# Exploring a nanobody interface with a zinc-ribbon protein

The starting design is a 125-residue nanobody set against a zinc-ribbon 15 domain-containing protein from Marinifilaceae, whose sequence here may cover just one domain. All structures and outcomes are computed predictions, with no experimental check.

Target sequence: MIFIFGANDKVIEQRQSYQQEHCYNCNNTTHWTLEKNATFASLFFISVFPIKTRYIYYCPICRNGRQLEKEEYERMR

Starting nanobody: EVQLVESGGGLVQPGGSLRLSCAASGVTSSNNLMGWFRQAPGKGREFVATHDIYGGIVRTNYADSVKGRFTISRDNAGNSVYLQMNSLRAEDTAVYYCLFKEEKGGTIIFSIQYWGQGTQVTVSS

Here is the predicted structure of the unmutated complex.
């Protein structure tokens, strides 16, 4: 029997920031994206459980941004 | 290593149309951002449009100066990006550069960023 294991990424939560941010990478000022995503372990191409969770805050135009700690994300959510 | 080849530039009269293409080779992730920036003589590089494939979602963004006139799209394989430029104006004259960013290590924030060599668009009578 051959088991197929893999990992895939999924966006769990996403919203726009309340205030606009300036992006020095693309020189645009816009509402940034606050996002929670996770890597899931997969069996037969089915996501089973999360193995790593990430919280990120980024410019939606060019995806320049930063990773957040969970606590900071929760305050900003 | 990702390599980008732009094409489709040229000389066109005001009100005319051009379609730019950018083909990416060496792509390793289906989640990536492609887009177009432009640089007129004596000016900095300016955002035009982006097409971002992320988590099964497609997001597009346009500079205010091109909204309604330019449309960004991708081929079915997702490795080429196109910029349909309609109602061209003299101020659209610039070298247009293809941008490519992709995820590495499971994070979109630290994407490697690649630029093409550029293709000239000239809008003149």
């Amino acid at each position: 029997m051959i088991f197929i294991f893999g990992a895939n990424d999924k966006v769990i939560e996403q919203r726009q920031s309340y205030q606009q941010e300036h992006c020095y990478n693309c020189n645009n000022t816009t509402h940034w994206t606050l996002e929670k995503n996770a890597t899931f372990a997969s069996l037969f191409f089915i996501s089973v459980f999360p193995i790593k969770t990430r919280y990120i805050y980024y410019c939606p135009i060019c995806r320049n941004g930063r990773q957040l700690e969970k606590e900071e994300y929760e305050r900003m959510r | 290593e990702v390599q980008l080849v732009e094409s489709g530039g040229g000389l066109v009269q005001p009100g005319g149309s051009l379609r730019l293409s950018c083909a990416a080779s060496g792509v390793t992730s289906s989640n990536n951002l492609m887009g177009w920036f432009r640089q007129a003589p004596g000016k900095g590089r300016e955002f035009v449009a982006t097409h971002d494939i992320y988590g099964g979602i497609v997001r597009t963004n346009y500079a205010d100066s091109v909204k309604g006139r330019f449309t960004i799209s991708r081929d079915n394989a997702g490795n080429s990006v196109y910029l349909q430029m309609n109602s061209l104006r003299a101020e659209d004259t610039a070298v247009y550069y293809c941008l490519f960013k992709e995820e590495k290590g499971g994070t979109i924030i630290f994407s490697i960023q690649y630029w093409g060599q550029g293709t000239q668009v000239t809008v003149s009578s």

Residues are numbered sequentially along each chain, without an antibody numbering scheme.

The nanobody's framework residues Phe37, Phe47 and Asn61, together with Leu33 in CDR1 and Thr50 in CDR2, cover target loop residues Cys26 and Pro60 to Cys62, plus nearby Asn28. CDR2 also reaches target Arg63, while CDR3 lies along the strands carrying target Ile56 and Gly65. Each variant is built from and compared with the reference, the best design so far.

## 1. p.Arg59Lys and p.Lys101Asn

What follows from shortening two basic side chains, in CDR2 and CDR3?

The modelled interface deteriorates, and no reliable pose emerges. In the reference, binder Arg59 only grazes the target, whereas Lys101 hydrogen-bonds to the backbone of target Cys62. Asparagine may be too short for that bond, but neither substitution is tested alone.

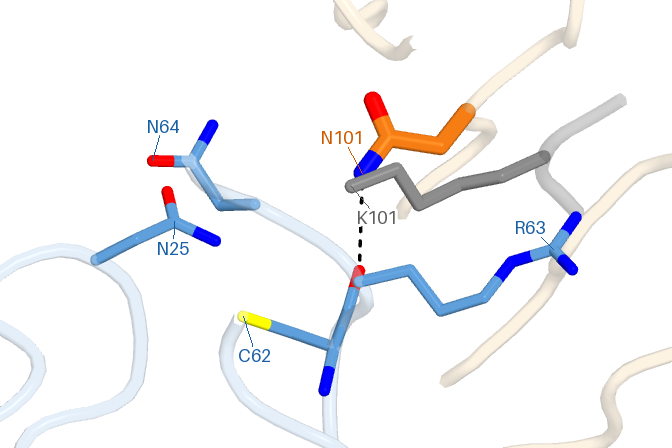
The p.Lys101Asn substitution near target Asn25, Cys62 and Arg63, with the old side chain gray, the new one orange and target residues blue. Throughout, dashed lines are the polar contacts of just the one model drawn; the text follows the consensus of the predictions, so the two can differ.

## 2. p.Thr50Asn and p.Asp52Leu

How does CDR2 take an amide at 50 and a hydrocarbon side chain at 52?

The modelled interface deteriorates, leaving the nanobody's placement uncertain. Binder Thr50 packs against target Ile61 and hydrogen-bonds to its backbone, and Asp52 forms a salt bridge with target Arg63. Leucine cannot pair charges and asparagine has a different shape, so either could be responsible.

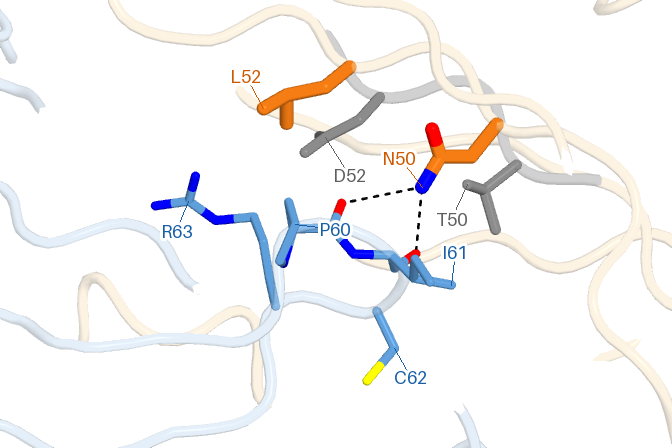
The p.Thr50Asn and p.Asp52Leu substitutions beside target Pro60 to Arg63.

## 3. p.Ile108Arg

What happens when a hydrophobic CDR3 residue becomes positively charged?

The modelled interface improves, and this variant becomes the reference. Isoleucine rests on target Ile56 and Arg63. Arginine instead forms a salt bridge with target Glu35, packs against Asn37 and makes a backbone hydrogen bond to Arg63. Binder Phe110 also gains a backbone bond with Arg63, and binder Glu103 no longer sits near the like-charged target Asp9. Charge pairing and closer backbone pairing plausibly outweigh the lost packing, including that of binder Tyr54 on target Val11 and Glu35.

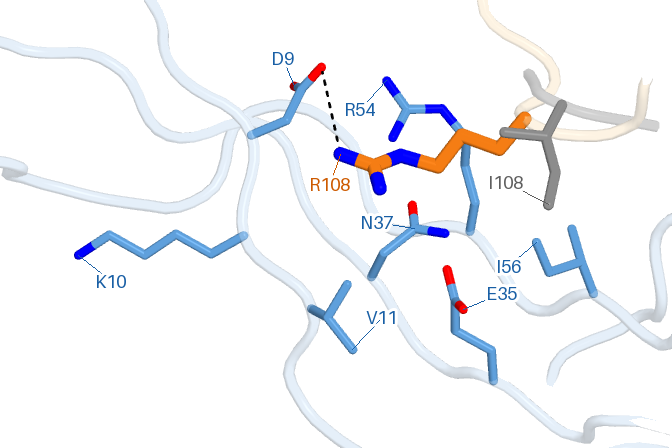
The p.Ile108Arg substitution among target Asp9, Glu35, Asn37, Arg54 and Ile56.

## 4. p.Lys101Arg and p.Phe110Tyr

Do two conservative CDR3 substitutions matter?

Together they improve the modelled interface, and both are carried forward. Arg101 keeps lysine's hydrogen bond to the backbone of target Cys62 and adds packing there, perhaps through its broad guanidinium group. Tyr110 meets target Arg63 just as phenylalanine does. The contacts point toward position 101, though the effects are not separated.

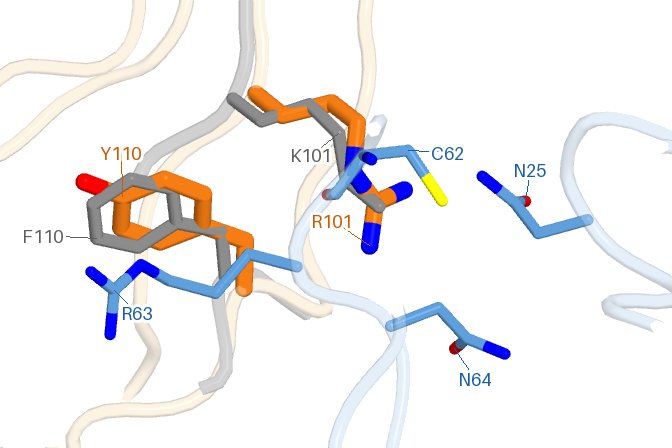
The p.Lys101Arg and p.Phe110Tyr substitutions near target Asn25 and Cys62 to Asn64.

## 5. p.Ile109Leu

Does it matter where this CDR3 side chain branches?

The modelled interface holds level, and the reference stays. Both isomers pack against target Ile56, Gly65 and Arg66. Leucine trades target Asn64 and Gln67 for Tyr58, while binder Arg101 loses its packing on Cys62. Similar hydrophobic bulk seems to serve similarly.

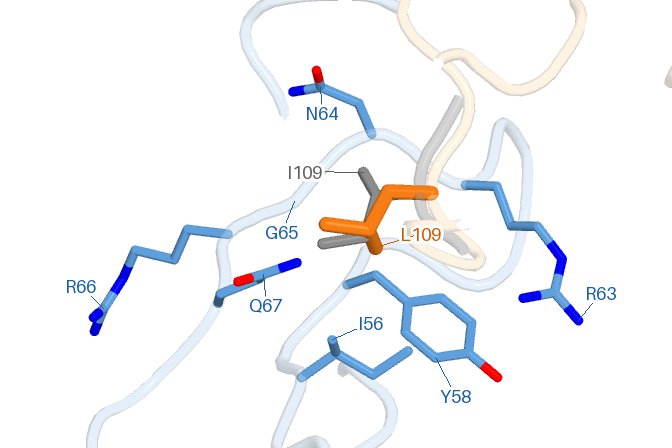
The p.Ile109Leu substitution beside target Ile56, Tyr58 and Arg63 to Gln67.

## 6. p.Tyr54Gln

What comes of exchanging a CDR2 aromatic ring for a flexible amide?

An improvement in the modelled interface makes this the new reference. Tyrosine by now packs only against target Arg63, and glutamine does likewise. Elsewhere, binder Gly106 regains a backbone hydrogen bond to target Arg54 seen in the starting design. The local contacts do not explain the gain.

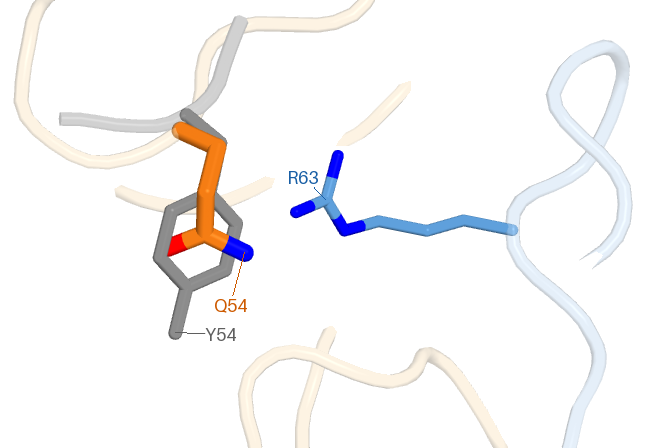
The p.Tyr54Gln substitution next to target Arg63.

## 7. p.Val58Ile and p.Ile109Leu

How does leucine at 109 fare alongside a slightly larger CDR2 residue?

The modelled interface is essentially unchanged, so neither is kept. Binder position 58 has no lasting target contact with either side chain, and Leu109 again swaps target Asn64 for Tyr58. A new hydrogen bond from binder Arg59 to target Thr33 brings no evident benefit.

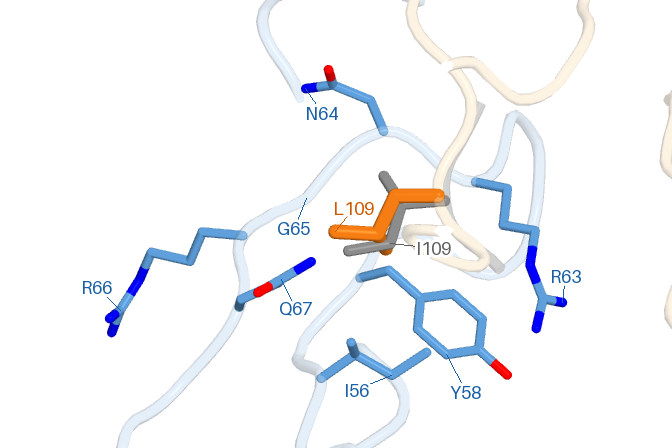
The p.Ile109Leu substitution with target Ile56, Tyr58 and Arg63 to Gln67.

## 8. p.Ile109Leu

What does leucine do alone, now that the reference carries Gln54?

It leaves the modelled interface about where it is, and isoleucine remains. Packing on target Ile56, Gly65 and Arg66 persists, with Tyr58 replacing Asn64 in an apparently even exchange.

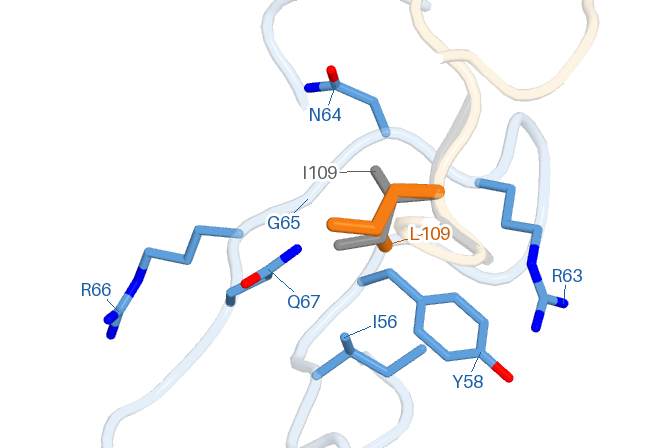
The p.Ile109Leu substitution amid target Ile56, Tyr58, Gly65 and Arg66.

## 9. p.Gln113Arg

How is a positive charge received late in CDR3?

The modelled interface deteriorates, and glutamine stays. Both residues hydrogen-bond to target Asn25, but binder Ile109 loses its packing on target Arg66. The longer, charged side chain may shift the loop without gaining a partner.

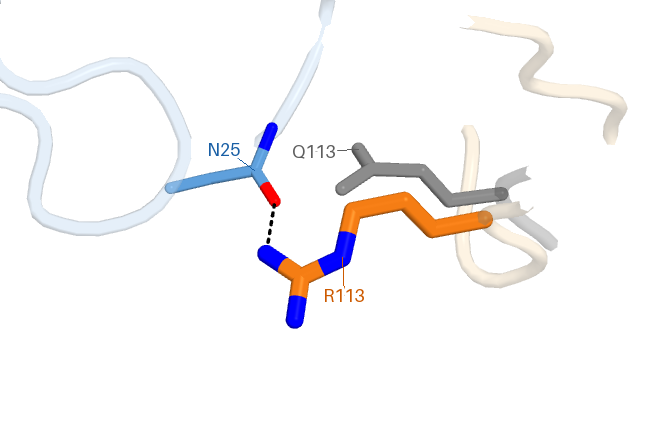
The p.Gln113Arg substitution beside target Asn25.

## 10. p.Ile109Ser

What if position 109 becomes small and polar?

The modelled interface deteriorates sharply, and the variant is dropped. Isoleucine covers target Ile56 and Asn64 to Arg66, whereas serine merely brushes Gly65 and Arg66. Binder residues 108 and 110 both lose their backbone hydrogen bonds to target Arg63, and a few new contacts elsewhere fail to compensate. Hydrophobic packing here probably holds the neighboring backbone against the target.

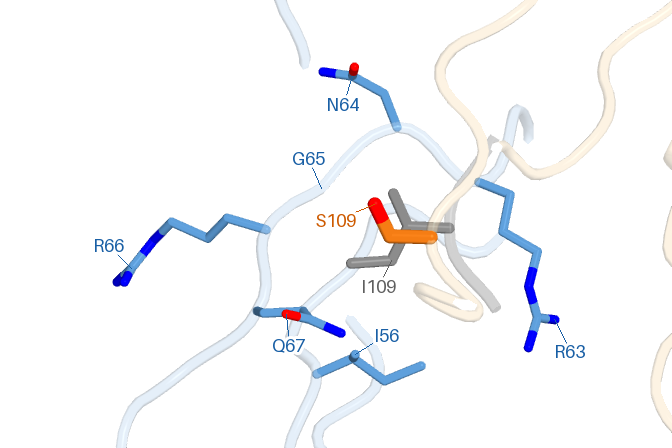
The p.Ile109Ser substitution facing target Ile56 and Arg63 to Gln67.

## 11. p.Glu103Asp and p.Ile109Leu

What results from pairing leucine at 109 with a shorter CDR3 acid?

This combination makes the modelled interface deteriorate and is set aside. Leu109 packs as before, and neither acid at 103 steadily touches the target, but binder Gly106 loses its bond to target Arg54. Since leucine alone is neutral, Asp103 is the likelier cause, possibly by reshaping the loop.

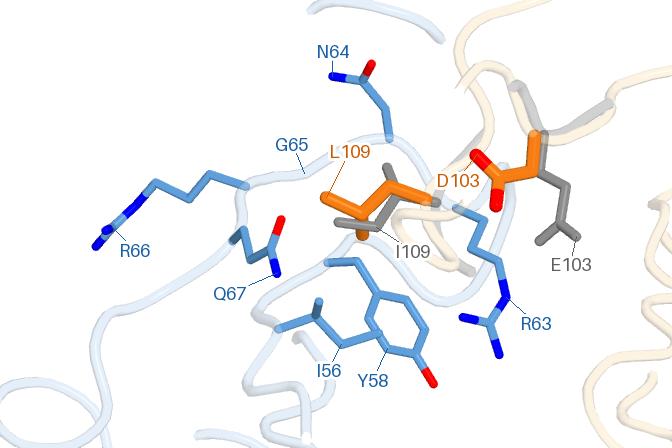
The p.Glu103Asp and p.Ile109Leu substitutions, with target Ile56, Tyr58 and Arg63 to Gln67.

## 12. p.Ser111Asp

What does an added negative charge in CDR3 do?

The modelled interface shows no real change, and the reference stands. Neither serine nor aspartate maintains a target contact, so the charge presumably has little to attract or repel.

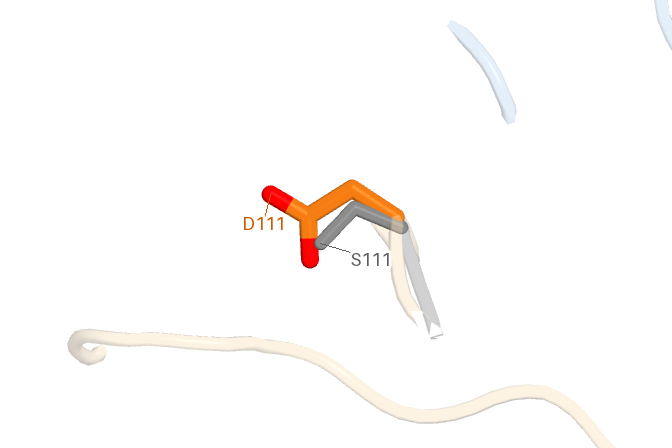
The p.Ser111Asp substitution, with no target residue close enough to draw.

## 13. p.Gly106Ser

What happens when this CDR3 glycine acquires a side chain?

The modelled interface is much the same, and glycine is retained. The hydrogen bond to target Arg54 survives, as fits a bond made by the binder's backbone.

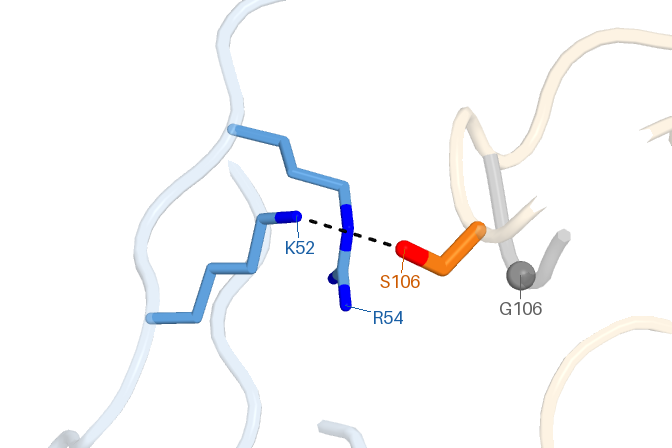
The p.Gly106Ser substitution near target Lys52 and Arg54.

## 14. p.Ile109Val

How does position 109 respond to losing one carbon?

The modelled interface neither improves nor deteriorates appreciably, so the reference remains. Valine keeps target Ile56 and Gly65, adds Tyr58 and gives up Asn64 and Arg66, while binder Arg101 gains a hydrogen bond to target Asn25. Unlike serine, valine apparently offers enough nonpolar surface.

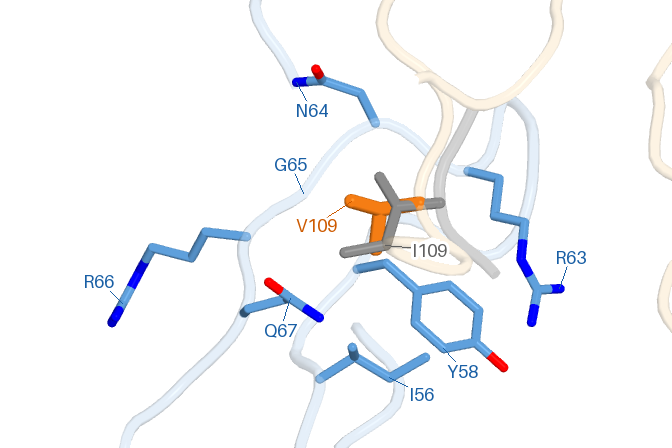
The p.Ile109Val substitution beside target Ile56, Tyr58 and Arg63 to Gln67.

## 15. p.Asp52Trp and p.Arg101Ser

What is the effect of a large ring in CDR2 with a small residue in CDR3?

A steep deterioration of the modelled interface rules out this pair. Trp52 replaces the salt bridge to target Arg63 with packing, and Ser101 loses arginine's hold on target Cys62, probably for lack of reach. Binder Gln54 and Arg108 also lose contacts with Arg63. This variant alone cannot apportion the loss.

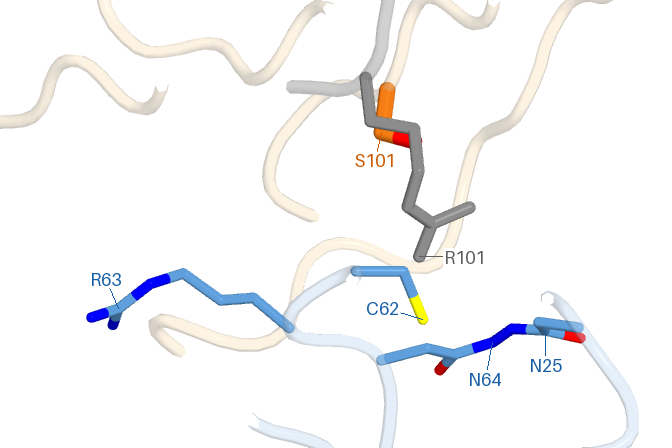
The p.Arg101Ser substitution near target Asn25 and Cys62 to Asn64.

## 16. p.Asp52Trp and p.Tyr110Phe

And if tryptophan comes with a return to phenylalanine at 110, leaving Arg101 in place?

The modelled interface improves, and both substitutions enter the reference. Trp52 gives up the salt bridge but packs against target Tyr58 and Arg63 and hydrogen-bonds to the backbone of Pro60, a role suited to a broad ring bearing an NH group. Phe110 keeps tyrosine's contacts with Arg63. Binder Arg101 gains a bond to target Asn25, while Thr50 loses packing on Ile61. Tryptophan plausibly contributes, though it is not isolated, and its tolerance here casts suspicion on Ser101 in variant 15.

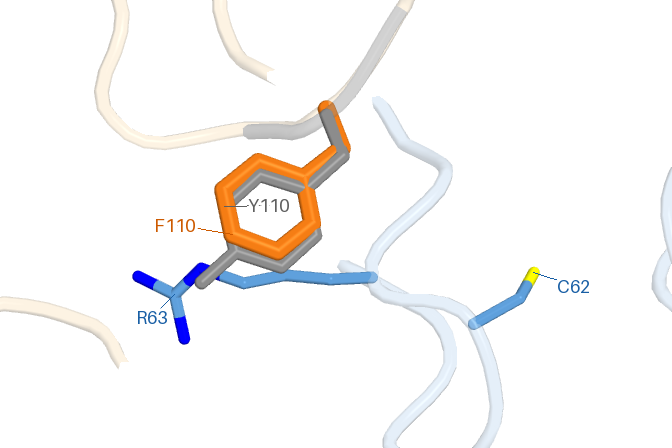
The p.Tyr110Phe substitution beside target Cys62 and Arg63.

## What the target favors

Variant 16 is the best design, carrying p.Asp52Trp, p.Tyr54Gln, p.Lys101Arg and p.Ile108Arg. Its modelled interface is greatly improved over the start and is predicted with confidence.

Final nanobody: EVQLVESGGGLVQPGGSLRLSCAASGVTSSNNLMGWFRQAPGKGREFVATHWIQGGIVRTNYADSVKGRFTISRDNAGNSVYLQMNSLRAEDTAVYYCLFREEKGGTRIFSIQYWGQGTQVTVSS

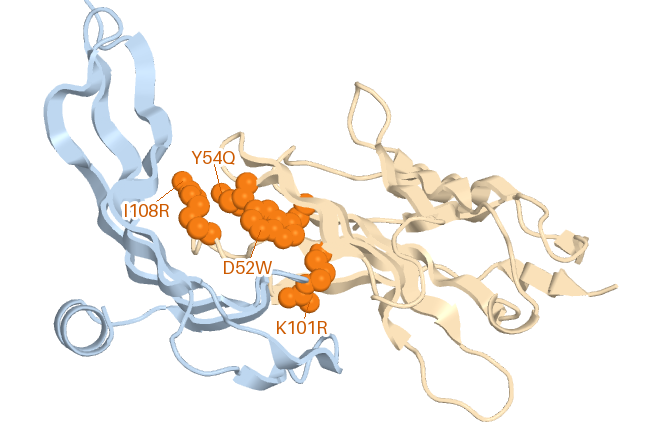
The final complex, with the target pale blue, the binder pale orange and side chains that differ from the start as orange spheres.

The predictions favor a CDR3 whose backbone pairs with target Arg63 at binder positions 108 and 110. Between them, 109 needs a hydrophobic side chain against target Ile56 and Gly65: isoleucine, leucine or valine. Arginine suits 108, where acidic partners are available. In the final model it pairs with target Asp9 rather than Glu35, despite lying near the like-charged Arg54. Either aromatic residue tried at 110 packs on Arg63.

Around the target's Pro60 to Cys62 loop, the favored design has a long basic residue at 101, threonine at 50 and tryptophan at 52, although these are only varied in pairs. Glutamine is preferred at 54 and 113. Binder Leu33, Phe37, Phe47 and Asn61 also carry contacts but are never varied.

The predictions argue against serine at 109 and arginine at 113 and, less certainly, against short side chains at 101, aspartate at 103, and Asn50 combined with Leu52.